# A helical minibinder against a TITAN-like protein

The starting design was a 90-residue minibinder that laid its first helix across a TITAN-like protein from Lamiales, with its second helix touching one edge of the site.

Target sequence, possibly one domain of the protein: MADQFQKKRPNPNNNKNAKKKNSEQHEFEFCQVCKLNHNKGRRHIYFPSHKNSLSSLLMRFQSKLSDVKFFVKTPIILRPEHADRSCLWCIFCDCDILELDSTFACGNAIRHLASEEHWKRVKGFMWKHGGEKDRVDSFRISEADFAKVNFELRS

Starting binder: QIEKLEEKIQKVQQQLEIVKDKEQSAVLKLLMLIQMLDEKDDDDDDDAKKLKKKARKMIKEIREITAKLRKELKKKLKKLEKKLMKAADQ

Backbone model:
Amino acid sequence: MADQFQKKRPNPNNNKNAKKKNSEQHEFEFCQVCKLNHNKGRRHIYFPSHKNSLSSLLMRFQSKLSDVKFFVKTPIILRPEHADRSCLWCIFCDCDILELDSTFACGNAIRHLASEEHWKRVKGFMWKHGGEKDRVDSFRISEADFAKVNFELRS
Amino acid sequence: QIEKLEEKIQKVQQQLEIVKDKEQSAVLKLLMLIQMLDEKDDDDDDDAKKLKKKARKMIKEIREITAKLRKELKKKLKKLEKKLMKAADQ
Repeated sequence: MADQFQKKRPNPNNNKNAKKKNSEQHEFEFCQVCKLNHNKGRRHIYFPSHKNSLSSLLMRFQSKLSDVKFFVKTPIILRPEHADRSCLWCIFCDCDILELDSTFACGNAIRHLASEEHWKRVKGFMWKHGGEKDRVDSFRISEADFAKVNFELRS
Repeated sequence: QIEKLEEKIQKVQQQLEIVKDKEQSAVLKLLMLIQMLDEKDDDDDDDAKKLKKKARKMIKEIREITAKLRKELKKKLKKLEKKLMKAADQ
């Protein structure tokens, strides 16, 4: 439940000179990409600052995804002493994926990145924030790659 | 005034996100190295033992540095949010 129903209006200068009161105005909402409350509705995704922030976080996620994909190709047993040091934050699902109970290095991260829920969240995130829809598969692990991991690791 | 506080809050939140991502990436890369060295199954390789020991030390140092930085950023964020609430009235 978002706290934005309260209309704390941290933006006192918002649009005073612009619109009439029927000008369809957007309630304040928090943008996870910009880390800012705004009342610009869909227009805010076309702001250069939003586009730059989106590019930055997507690039950082792709870097982490590339590192995780190493463990898809090279399954390695996760030693218990390393489990508490492994964590992946997923911006799309807004969750930390821990490896505390994982048998294999990045096992929980791989499972999450291959899941249908993650795929749906990436699609929604890209639509909401103006990302390129045909790049959704660049932020997930394919079913083929995941099935390959399950085969080798179940033995 | 309020706009400036909002900008400062935005920047601190972005810094927290970037620190989190970079810590996770750096630790993951060091774990990759350790796991690859463990896979070789060569307990008598002194060079591999030294590399693993150094990588574990680096992981510890990275986590300590980023934990301290996150604590400082979170403290700054709370101060800025308190100032914003006072400026926004109620």

The first helix ran from target K35, past target W89, R60 and K64, to target F70, F71 and R79. Residues not labelled as the target's belong to the binder. All structures and binding effects here were computed, not measured, and remain predictions however plausible they seem. Each set of changes was made on the working design, the best found up to that point.

## Along the first helix

The first design combined E17D, M32Q and E81R. E17 had formed salt bridges with target K35 and R60, M32 had rested against target D67, F70 and F71, and E81 had made no lasting contact. The modelled interface improved, and this became the working design. D17 kept the bridge to target K35, while Q32 retained the aromatic contacts and hydrogen-bonded to the backbone of target D67. That bond may have helped, but no change was tested alone.

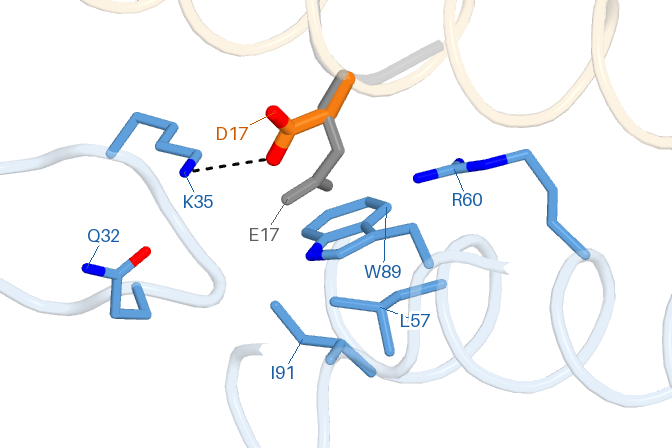
E17D is shown near target K35, R60 and W89, with the old side chain gray, the new one orange and target residues blue. Dashes in these pictures mark polar contacts in a single prediction; the text counts only contacts that most of the models share.

Next came L28W, K29A, Q32H and, away from the interface, A88N. L28, K29 and Q32 had all touched target D67. The design ranked far lower. W28 reached target K64, V68, F71 and L88, but the binder shifted, and positions 29 and 32 lost their polar links. The bulky indole may have fitted only by displacing the helix.

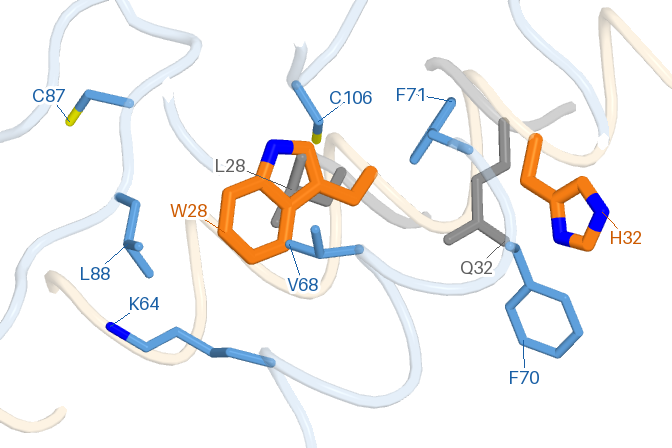
L28W and Q32H are shown among target K64, V68, F70, F71 and L88.

D17N, Q35M and R63K altered residues that had met target K35, I76 and R85, respectively. Together they were predicted to impair binding. M35 added contacts with target F71, H82 and A105, but neutral N17 lost the salt bridge and K63 left target R85. Those losses apparently outweighed the extra packing.

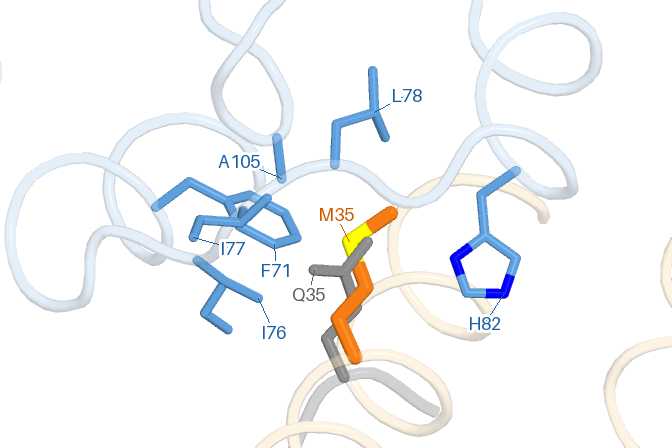
Q35M is shown beside target F71, I76, H82 and A105.

D17V, S25A and L28W replaced the partner of target K35 and two neighbours of target D67, of which S25 had supplied a hydrogen bond. This design scored far below the working design and could not be placed reliably on the target. Lost polar anchors and added bulk were possible causes.

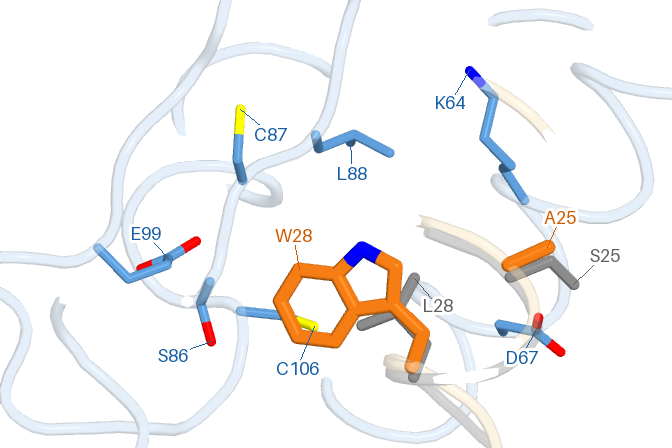
L28W and S25A are shown near target K64, D67 and L88.

## The ends of the interface

Another design carried Q14F, V27A, L28E and E39D. Q14 had hydrogen-bonded to target C34 and S53, V27 and L28 had touched target R85 and D67, respectively, and E39 had grazed target T74 and I76. The modelled interface deteriorated. F14 traded hydrogen bonds for packing, A27 lost contact, and E28 lay against target D67, where another acid was probably unwelcome.

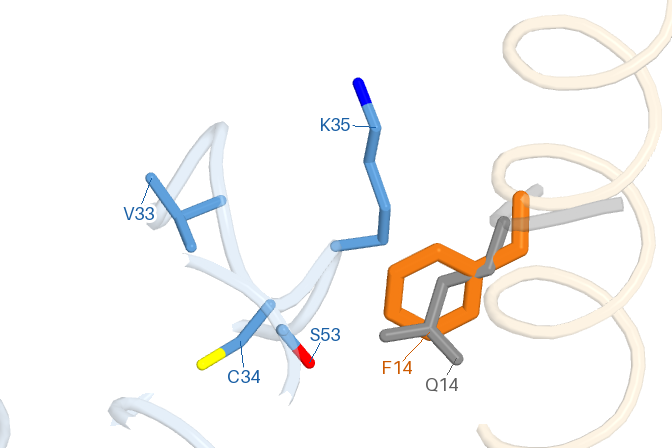
Q14F is shown beside target C34, K35 and S53.

I18V, K20R and D38H followed. I18 had leaned on target R60, while K20 and D38 had formed salt bridges with target D96 and R79, respectively. The ranking barely moved. V18 and R20 kept the same partners, and H38 hydrogen-bonded to target R79, so each seemed an adequate substitute.

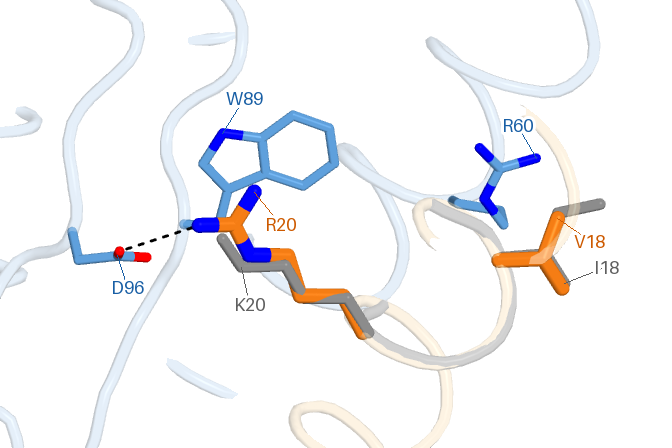
K20R and I18V are shown with target R60, W89 and D96.

Q14M, K29Q, Q35P and L84I changed the residues facing target S53, D67 and I76, plus one outside the interface. Predicted binding was about the same. M14 lay against target C34 and K35, Q29 exchanged a salt bridge for a hydrogen bond, and P35 still met target I76. The polar bonds of Q14 appeared dispensable, and proline, usually disruptive in a helix, carried no evident net cost.

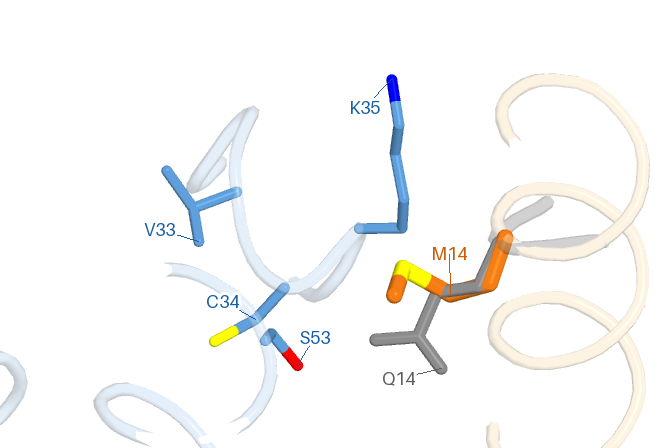
Q14M is shown near target C34, K35 and S53.

## Around target W89 and its charged neighbours

Q24D, V27A and K29E came together. Q24 had hydrogen-bonded to target K64 and the backbone of target W89, V27 had touched target R85, and K29 had paired with target D67. The design scored about level with the working design. D24 kept the backbone bond and formed a salt bridge with target K64, but no longer reached target C87. The bridge may have offset the lost contact at A27 and the placement of E29 beside a like charge.

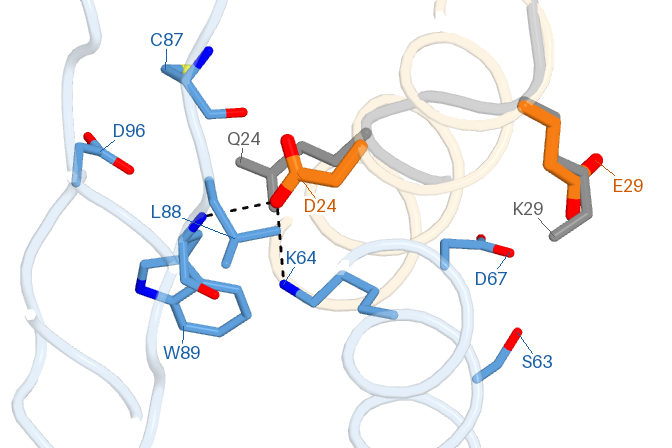
Q24D and K29E are shown with target K64, D67, L88 and W89.

Q14N, D17F and E39I replaced residues that had bonded to target S53, paired with target K35 and brushed target I76, respectively. The modelled interface deteriorated sharply. F17 lay against target K35, L57 and W89, N14 lost the hydrogen bonds, and I39 settled on target I76. Nonpolar contact seemed a poor replacement for the charge at position 17.

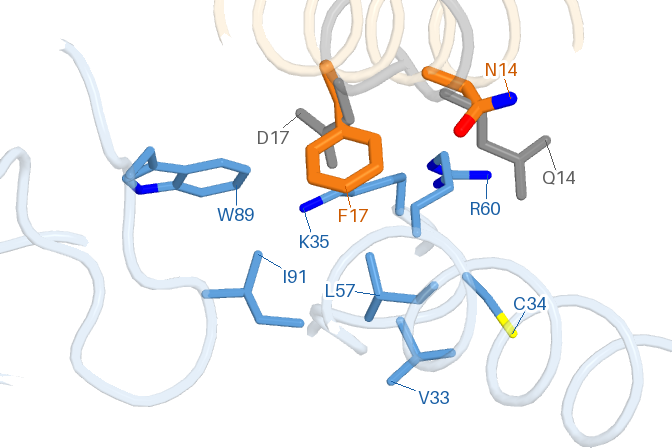
D17F and Q14N are shown among target C34, K35, L57 and W89.

The next changes were I2K, D21Q and M36W. I2 had lacked a steady partner, D21 had bridged target R60 and K64, and M36 had touched target F70. The design ranked far lower, and no dependable binding arrangement emerged. Neutralizing an acid between two bases was a plausible cause, though the other changes could have contributed.

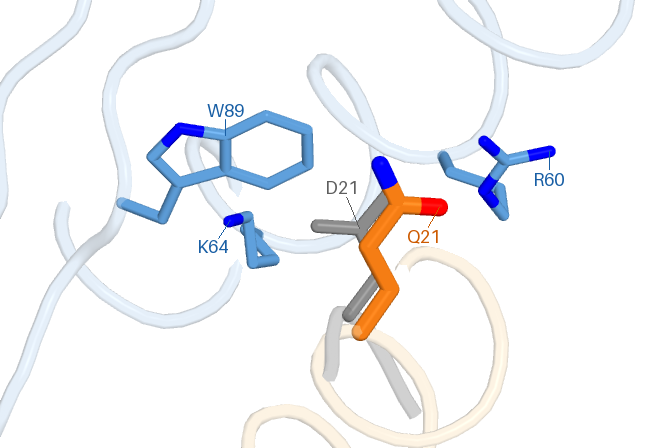
D21Q is shown near target R60, K64 and W89, with the variant laid onto the working design's pose.

L28R, Q32H and I34T altered contacts with target D67, with target D67, F70 and F71, and with target H82, respectively. They were predicted to destabilize the complex. R28 gained a salt bridge to target D67, but H32 lacked the backbone bond, T34 made only glancing contact, and Q24 lost its bond to target K64. The new ion pair apparently could not repay these losses.

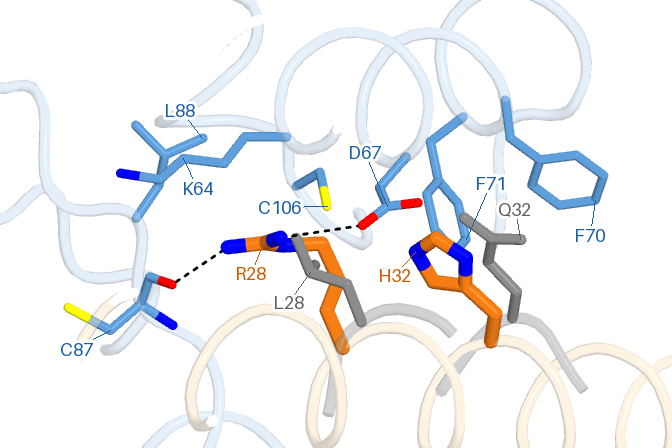
L28R and Q32H are shown with target K64, D67, F70, F71 and C87.

D17I, Q24F and S25F replaced polar partners of target K35, K64 and D67, while D89W changed a residue outside the interface. The result scored far below the working design. The binder sat differently, with F24 and F25 against target L88 and I17 out of contact. The original polar bonds had probably helped set the helix's position.

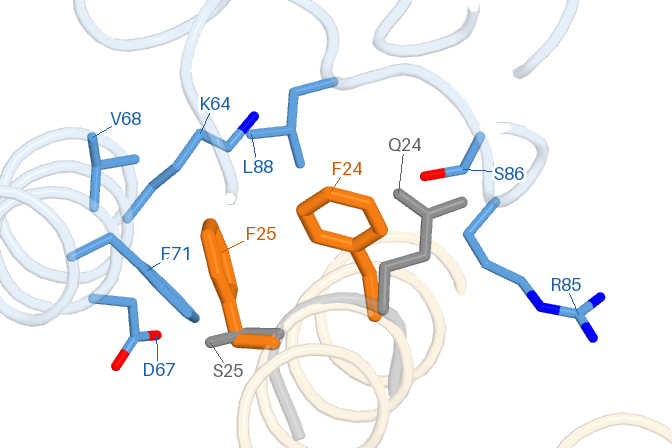
Q24F and S25F are shown near target K64, D67, S86 and L88, with the old binder laid onto the new pose.

Q14F, Q24E, Q35H and D38E changed residues whose partners had included target S53, K64, I76 and R79, respectively. The combination was predicted to improve binding and became the working design. E24 formed a salt bridge with target K64 while keeping the backbone bond and packing along target C87, L88 and W89, despite nearby target D96. F14 covered target C34, K35 and S53, H35 added target T74, and E38 kept its bridge. Glutamate plausibly joined glutamine's reach to aspartate's charge, although its contribution was not isolated.

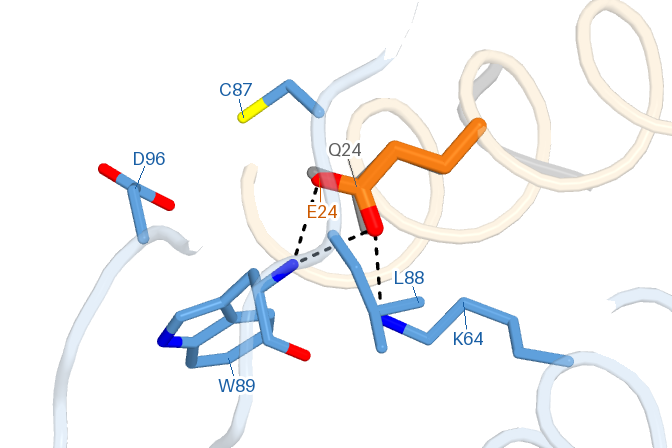
Q24E is shown with target K64, C87, L88, W89 and D96.

## Target H82 and the neighbouring strand

Q10E, E24D and L31I followed. Q10 had bonded to the backbone of target C34, E24 had lain along target C87 to W89, and L31 had touched target H82. The design ranked lower. E10 lost the hydrogen bond, D24 kept its salt bridge but packed less, and I31 moved to target F71. Any of these could have loosened the fit.

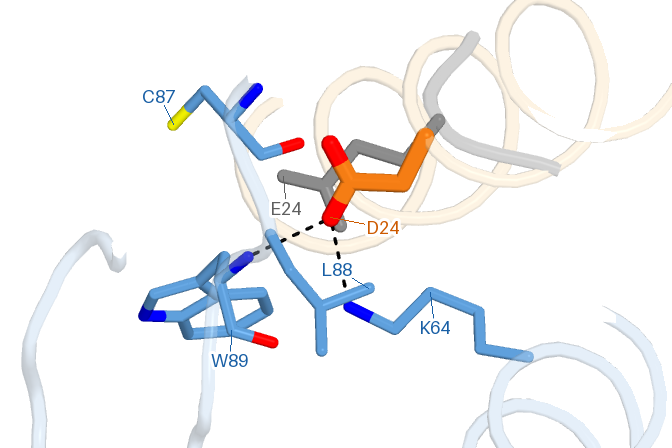
E24D is shown beside target K64, C87, L88 and W89.

K20R, L31P and E38H replaced partners of target D96, H82 and R79. The modelled interface deteriorated. R20 preserved its contacts, P31 switched to target F71, and H38 had no steady partner. Since R20 and H38 had been tolerated earlier, suspicion fell on proline, which may have strained this part of the helix.

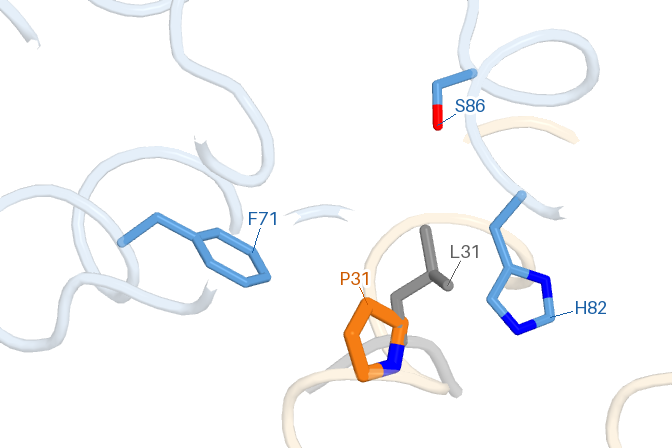
L31P is shown near target F71, H82 and S86.

F14V, D17Y and E24D altered the ring against target C34, K35 and S53 and the acids paired with target K35 and K64. They were predicted to destabilize the complex greatly. V14 and D24 packed less extensively, and Y17 touched target K35, W89 and I91 without a salt bridge. Losing that charge again seemed costly.

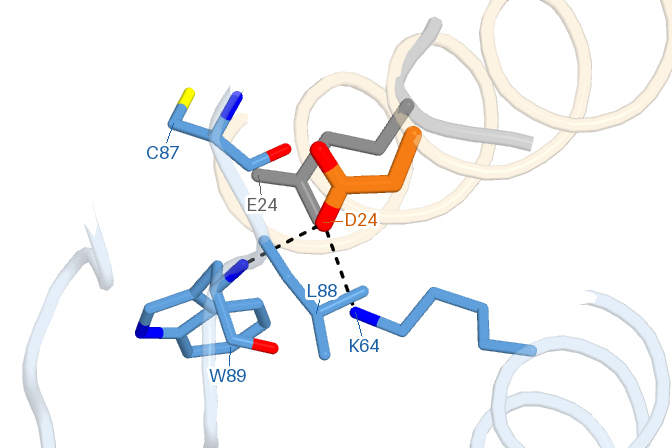
E24D is shown with target K64, C87, L88 and W89.

## The interface as a whole

The best design carried Q14F, E17D, Q24E, M32Q, Q35H, D38E and E81R. It ranked far above the start, with a confidently predicted interface.

Final binder: QIEKLEEKIQKVQFQLDIVKDKEESAVLKLLQLIHMLEEKDDDDDDDAKKLKKKARKMIKEIREITAKLRKELKKKLKKLRKKLMKAADQ

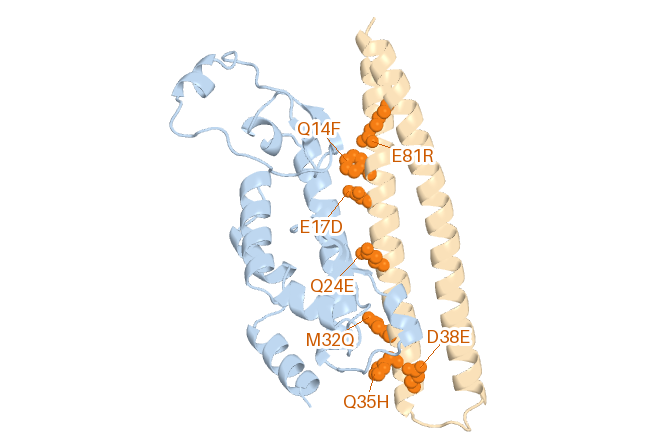
The final complex is shown with the target pale blue, the binder pale orange and side chains differing from the start as orange spheres.

The predictions favored a stripe of acids on one helical face: D17 for target K35, D21 for target R60 and K64, and E24 for target K64 and the strand bearing target W89. They also favored leucines at 28 and 31, and Q32, which combined packing with a backbone hydrogen bond. Position 20 accepted either lysine or arginine opposite target D96, an acid at 38 suited target R79, and positions 14, 29 and 35 allowed more variety.

Because changes came in groups, these preferences remain inferences. The patterns to avoid were removing the charge at 17 or 21, placing a bulky or charged residue at 28, and trading central polar bonds for hydrophobic surface.